Engineer: The site on the enamine deaminase RidA from Alphaproteobacteria mixes hydrophobic side chains with acids and bases, across helices and loops. How does a minibinder cover the former without stranding the latter?

The target is: MLKLSNPNTLPAPPSNYSHIVEISEGSRMAFISGQVGVRTDGSCSSDFSEQVEQTLHNLLEALTAVDMKITDLVRLNAYITTEGDVTKFRDIRDRWALGHAAASTLVVVAALAGPAWQVEIEAVAAK

The starting binder is: NREFERLKAIVRSRGLEGLKPIDRALIKQVIDATEEAMAEGDTDKAARLIRGLRKLVADAYGL

The two are predicted to dock like this:
């Protein structure tokens, strides 16, 4: 069981995430490697929003493989390559998360390991 | 819940095959999570998930 909280001693989060996510004793954990917007056939869209959607789909497939759901997400770490895409990323992530405010880090980085990759998301889940 | 049953009926009728992969996977997950929340008696979580499902179904099927 996850407990999501934002203590009054911290500033309100600037987007839809929680400062703290606690897991129950005895929960099983999954550490999900960074997902990128690559399809099973190896293709990758040049469009940022399509890459985010594919990345989130791949993350959902990883959760399903271990019998977990979006509501089991503890935290997301997201890495994008273009500052101007922050709002687009947040809008797509929020639609996908359906009100589940996992702990979150989003940073703009100079590059990702693949030259075509514009977004990467790693995650931790627990249930 | 009448709204949840209505939304599930729309998905059954329209099908998942024509949707983008992320929308298809997300609709499946949200339905399962909603049923789980209802079985656990977590009515606040179920209500939030049903609201999300309504938006997903409307967007995915152009309603």
């Amino acid at each position: 069981m996850l407990k999501l909280s934002n203590p009054n001693t911290l500033p309100a989060p600037p987007s839809n995430y929680s400062h703290i996510v606690e897991i129950s004793e005895g929960s099983r954990m999954a550490f999900i490697s960074g997902q990128v917007g690559v399809r099973t056939d190896g293709s990758c869209s040049s469009d940022f929003s399509e890459q985010v959607e594919q990345t989130l789909h791949n993350l959902l497939e990883a959760l399903t493989a271990v019998d977990m759901k979006i509501t089991d997400l503890v935290r997301l770490n997201a890495y994008i390559t273009t500052e101007g895409d922050v709002t687009k990323f947040r809008d797509i992530r929020d639609r996908w998360a359906l009100g589940h405010a996992a702990a979150s880090t989003l940073v703009v980085v100079a590059a990702l390991a693949g030259p075509a990759w514009q977004v990467e998301i790693e995650a931790v889940a627990a249930k | 819940n009448r709204e949840f049953e209505r939304l599930k009926a729309i998905v059954r009728s329209r099908g998942l095959e024509g949707l983008k992969p992320i929308d298809r996977a997300l609709i499946k997950q949200v339905i399962d999570a909603t049923e789980e929340a209802m079985a656990e008696g977590d009515t606040d979580k179920a209500a939030r998930l049903i609201r999300g499902l309504r938006k997903l179904v409307a967007d995915a099927y152009g309603l």

Analyst: Every structure and outcome here is computed by a model, and none comes from a binding measurement. The start has no reliable placement on the target, so its residues' contacts are unknown. Each step edits the binder and is compared with the running best, initially the start.

Engineer: What about D23Q in helix 2, with G52D and D59W in helix 3?

Analyst: The predicted effect is negative, so none is kept. With no dependable pose before or after, the loss cannot be traced to one edit.

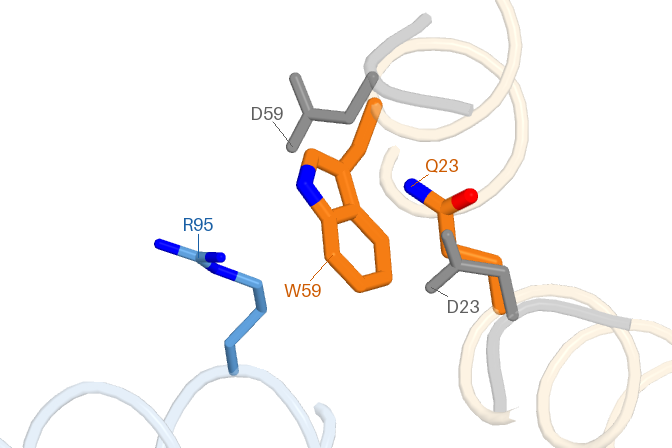
D59W and D23Q near target R95, with old side chains gray, new ones orange and target residues blue. These views use one predicted model apiece and draw its polar contacts as dashes; the text goes by what most predictions agree on, which may be fewer bonds.

Engineer: K20T replaces a loop lysine with a short, neutral side chain. What follows?

Analyst: Predicted affinity decreases, and K20 stays. Its charge or reach may matter, though there are no reliable contacts to confirm that.

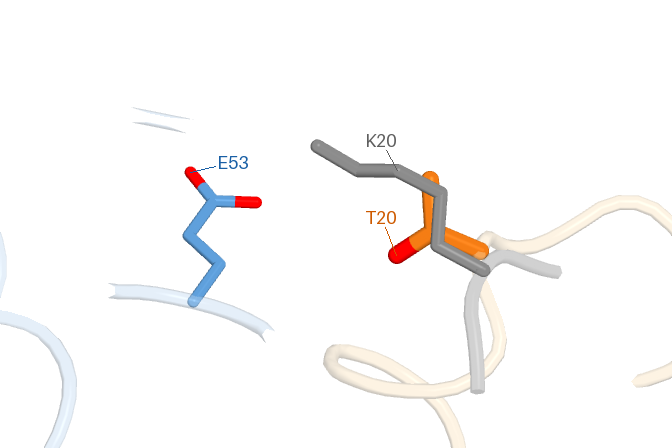
K20T beside target E53.

Engineer: And Q29Y, an aromatic ring for an amide in helix 2?

Analyst: It is predicted to impair binding and is dropped. The binder's position remains uncertain, leaving the cause open.

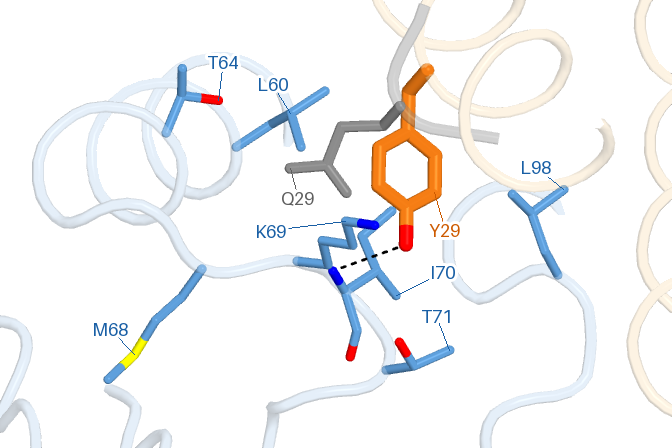
Q29Y with target L60, K69, I70 and L98.

Engineer: What does L56R do in helix 3?

Analyst: Its predicted effect is negative. No clear pose emerges, but a charge in place of leucine could disturb the binder's own packing.

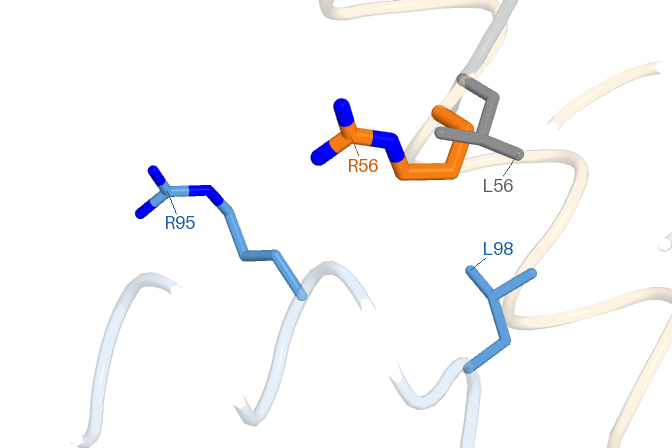
L56R near target R95 and L98.

Engineer: L26R makes the same exchange in helix 2. How does it fare?

Analyst: Predicted affinity decreases, so L26 remains. The position may need a hydrophobic side chain, an inference from chemistry alone.

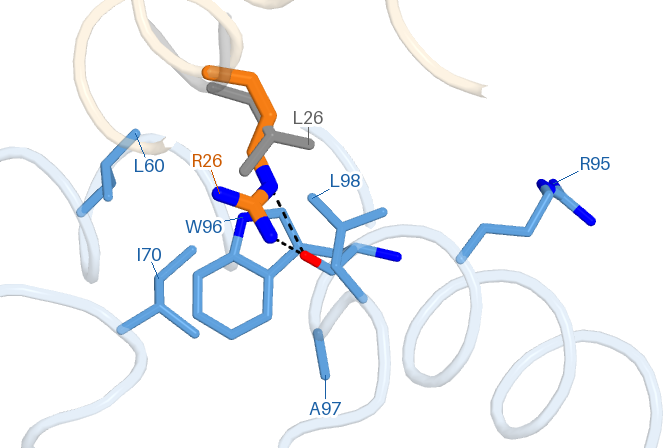
L26R with target L60, R95, W96 and L98.

Engineer: Suppose D23P, K45M and D59S come together, spanning helices 2 and 3?

Analyst: The set is predicted to impair binding, and placement stays unresolved. Proline can strain a helix and three charges vanish, but these effects cannot be separated.

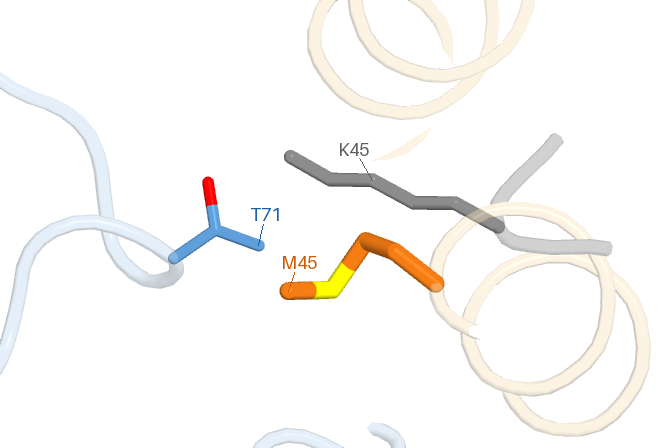
K45M beside target T71.

Engineer: A25H enlarges a small side chain in helix 2. What happens?

Analyst: Predicted affinity is about unchanged, and the edit is not kept. The binder does take a definite position, with H25 against target H57, L60 and E61 and hydrogen bonded to target T64. The cost of partly burying a polar ring may offset those contacts.

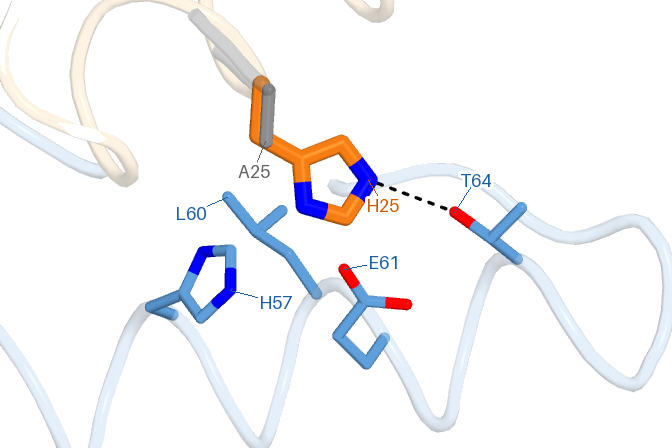
A25H among target H57, L60, E61 and T64.

Engineer: Back on the start, what about the bulky indole of Q29W?

Analyst: The predicted effect is negative, as with tyrosine. Both rings may be too large, though neither variant has a trustworthy pose.

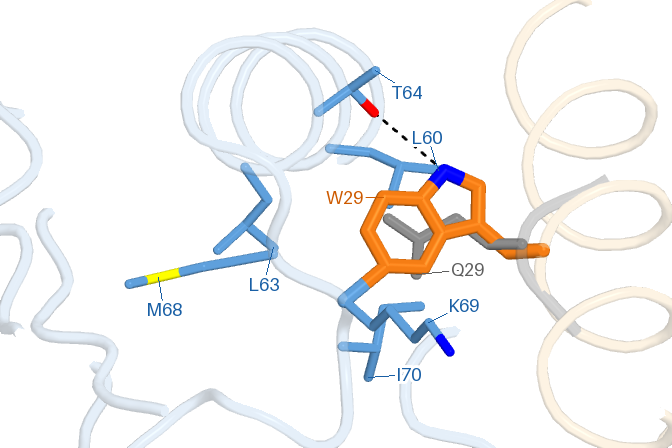
Q29W with target L60, T64, K69 and I70.

Engineer: And E36A, which removes a carboxylate from helix 2?

Analyst: Predicted affinity decreases. Alanine suits helices, so the lost charge is a likelier cause than the fold, but no contacts can be assigned.

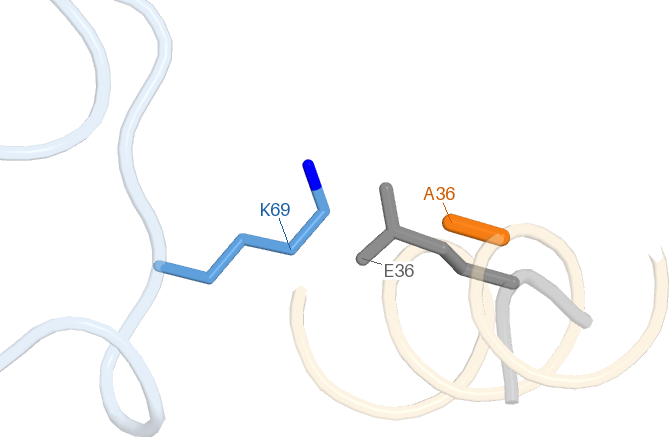
E36A beside target K69.

Engineer: How does A25F, a wholly nonpolar ring, compare with the running best?

Analyst: It is predicted to impair binding and gives no settled pose. Since histidine is tolerated there, phenylalanine may be too big, or miss the hydrogen bond.

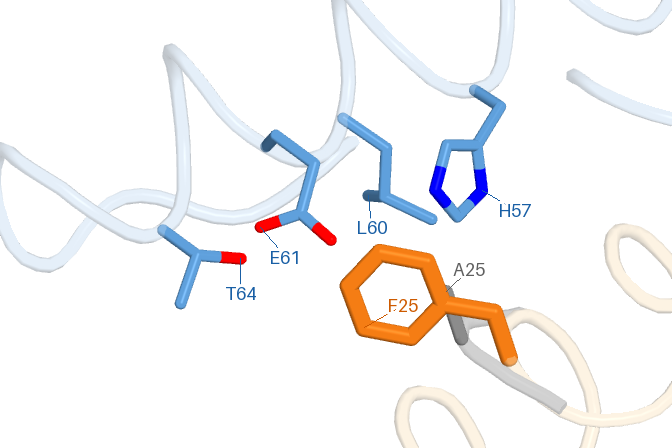
A25F among target H57, L60, E61 and T64.

Engineer: I22N puts a polar group near the beginning of helix 2. Does it matter?

Analyst: The predicted effect is roughly neutral, and I22 stays. With neither version firmly placed, that says little about the position's needs.

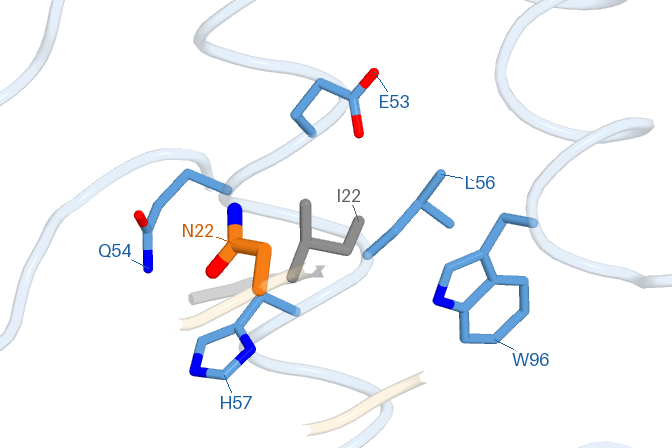
I22N with target E53, H57 and W96.

Engineer: What if Q29S shortens the glutamine?

Analyst: Predicted affinity decreases, again without a clear pose. If the large rings are too bulky, serine may be too short.

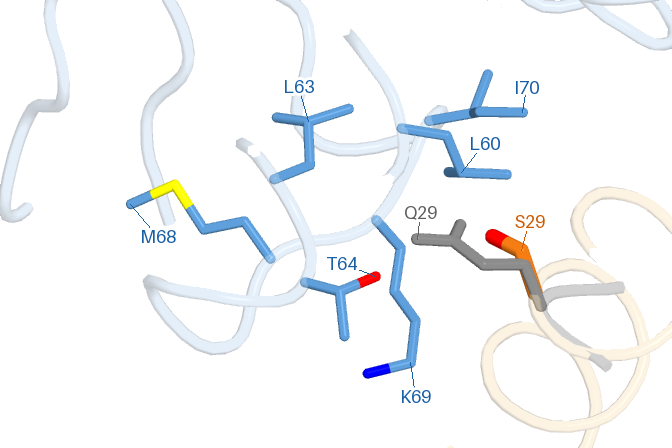
Q29S with target L60, T64, K69 and I70.

Engineer: R48M swaps a helix 3 arginine for a flexible, uncharged chain. What is the result?

Analyst: Predicted affinity increases greatly, making this the running best. The binder now has a well-defined pose, with M48 against target loop residues G99 and H100. Methionine probably lies there more easily than arginine, whose charge is costly to take out of water.

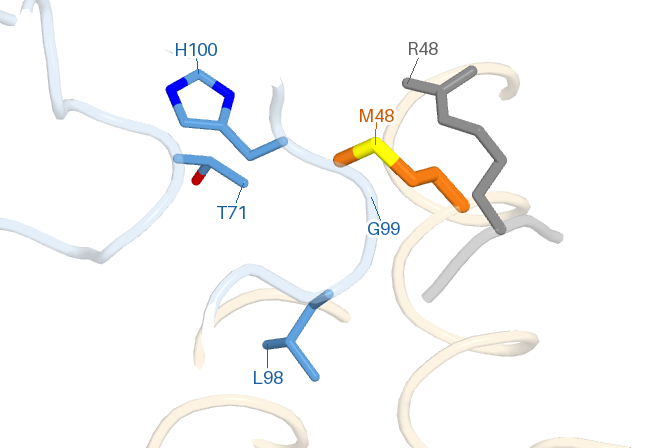
R48M with target T71, L98, G99 and H100.

Engineer: With M48 carried forward, what about D32S, E36M and G52L?

Analyst: Beforehand, binder D32 grazes target K69, binder E36 forms salt bridges with target K69 and K127, and binder G52 just reaches target L98. The predicted effect is strongly negative, and the defined pose is lost, so all are discarded. Removing acids beside the lysines is a plausible cause, but leucine might also crowd the target loop.

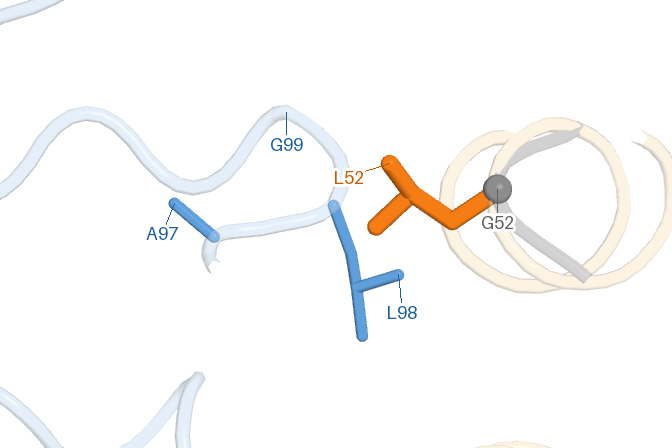
G52L, laid onto the earlier design's pose, with target A97, L98 and G99.

Engineer: And A33W in helix 2?

Analyst: The alanine rests against target K69. Predicted affinity stays about level, so the edit is not retained. Tryptophan reaches target L60, K69, I70 and L98. Binder Q29 gains a hydrogen bond to target T64 but loses its contact with target K69 and its bond to the target I70 backbone, while binder E36 loses its bridge to target K127. Gains and losses seem to cancel.

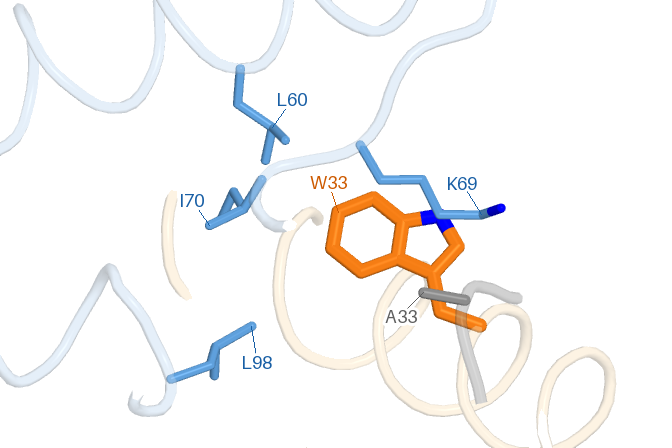
A33W with target L60, K69, I70 and L98.

Engineer: What does Q29H do?

Analyst: The glutamine lies against target L60 and K69 and hydrogen bonds to the backbone of target I70. The edit is predicted to improve binding and joins the running best. Histidine keeps those interactions and adds packing against I70, while binder L49 now meets target L98. A compact polar ring may fill the space and preserve the bond better than serine, tyrosine or tryptophan, although those edits come without M48.

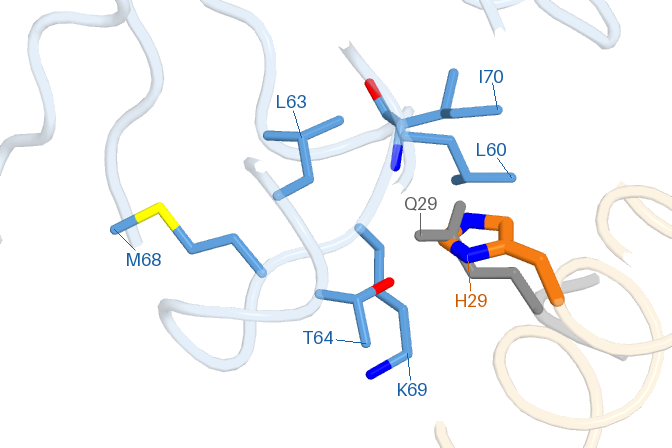
Q29H with target L60, T64, K69 and I70.

Engineer: How about I22L, A25L and L53M together?

Analyst: Binder I22 sits against target E53 and H57, binder A25 only brushes target H57 and L60, and binder L53, in helix 3, has no consistent target contact. Predicted affinity increases sharply, and all three enter the running best. L22 keeps its predecessor's partners and adds target W96, L25 nestles against target H57, L60 and E61, and binder L49 gains target T71. M53 still makes no steady contact.

Leucine at 25 may fill space that alanine leaves empty, without the rigid ring of histidine or phenylalanine. Still, no variant isolates any of these edits, so the credit belongs to the group.

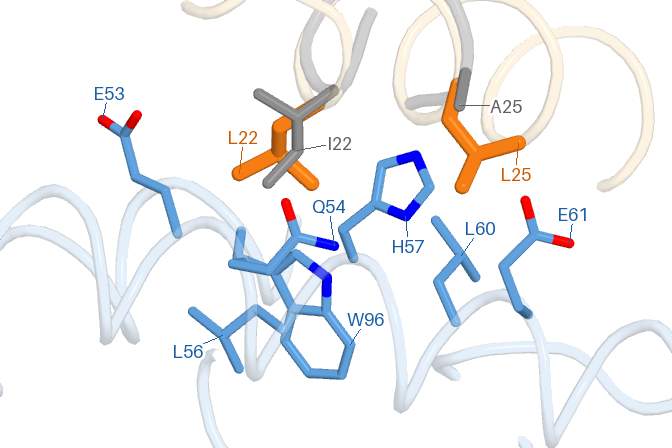
I22L and A25L with target E53, H57, L60, E61 and W96.

Engineer: What follows from P21Y, D23Y and L49S?

Analyst: Binder P21 skims target H57, binder D23 forms a salt bridge with target R95, and binder L49 lies against target T71 and L98. The combination is predicted to impair binding severely and is rejected. No reliable pose survives. Losing both the bridge and the leucine packing could explain that, as could the bulk of the tyrosines.

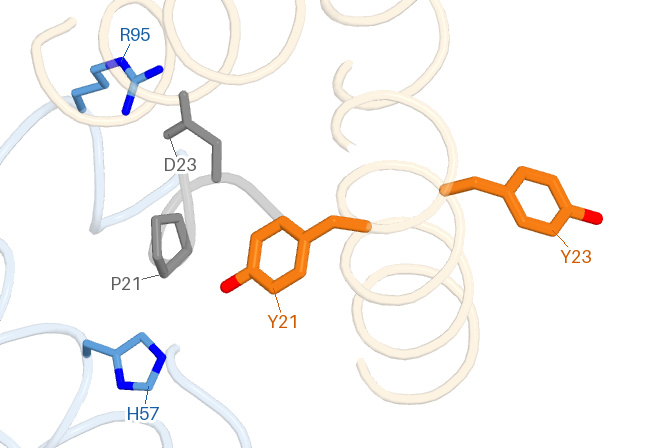
P21Y and D23Y, laid onto the earlier design's pose, with target H57 and R95.

Engineer: And L56R, this time on the current running best?

Analyst: Here the leucine lightly touches target R95 and L98. The predicted effect is negative, so it stays. Arginine lies along target R95 and hydrogen bonds to its backbone, but this brings two positive charges together, and binder D23 loses its bridge to R95. Those costs probably outweigh the new bond.

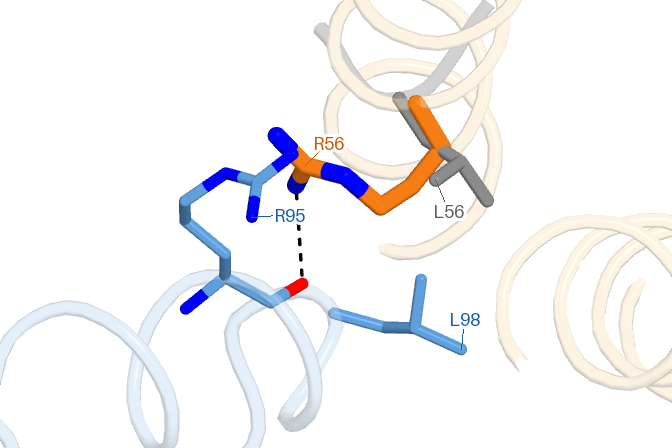
L56R beside target R95 and L98.

Engineer: Which design ranks highest overall?

Analyst: The one carrying I22L, A25L, Q29H, R48M and L53M. Its predicted affinity is far above the start's, and its interface is modelled with confidence.

Its sequence is: NREFERLKAIVRSRGLEGLKPLDRLLIKHVIDATEEAMAEGDTDKAAMLIRGMRKLVADAYGL

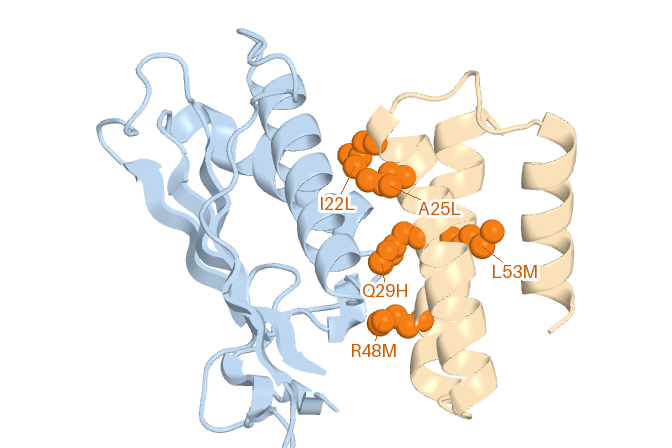
The whole final complex, with the target pale blue, the binder pale orange and side chains that differ from the start as orange spheres.

Engineer: So what does this target want from a binder?

Analyst: The predictions favor a center of medium-sized nonpolar side chains. On helix 2, binder L22, L25, L26 and V30 together cover target H57, L60, W96 and L98. On helix 3, binder M48 and L49 meet target T71 and the loop from L98 to H100, with methionine at 48 giving the largest predicted gain of any lone edit. Binder position 29 favors histidine, which packs while hydrogen bonding to the target I70 backbone.

Around that center, the predictions favor complementary charges: binder K20 for target E53, binder D23 and D59 for target R95, and binder D32 and E36 for target K69, with E36 also reaching target K127. Only K20 and E36 have support from single edits. They disfavor removing those charges, placing arginine at binder positions 26, 48 or 56, putting phenylalanine at 25, and making 29 either very short or very bulky.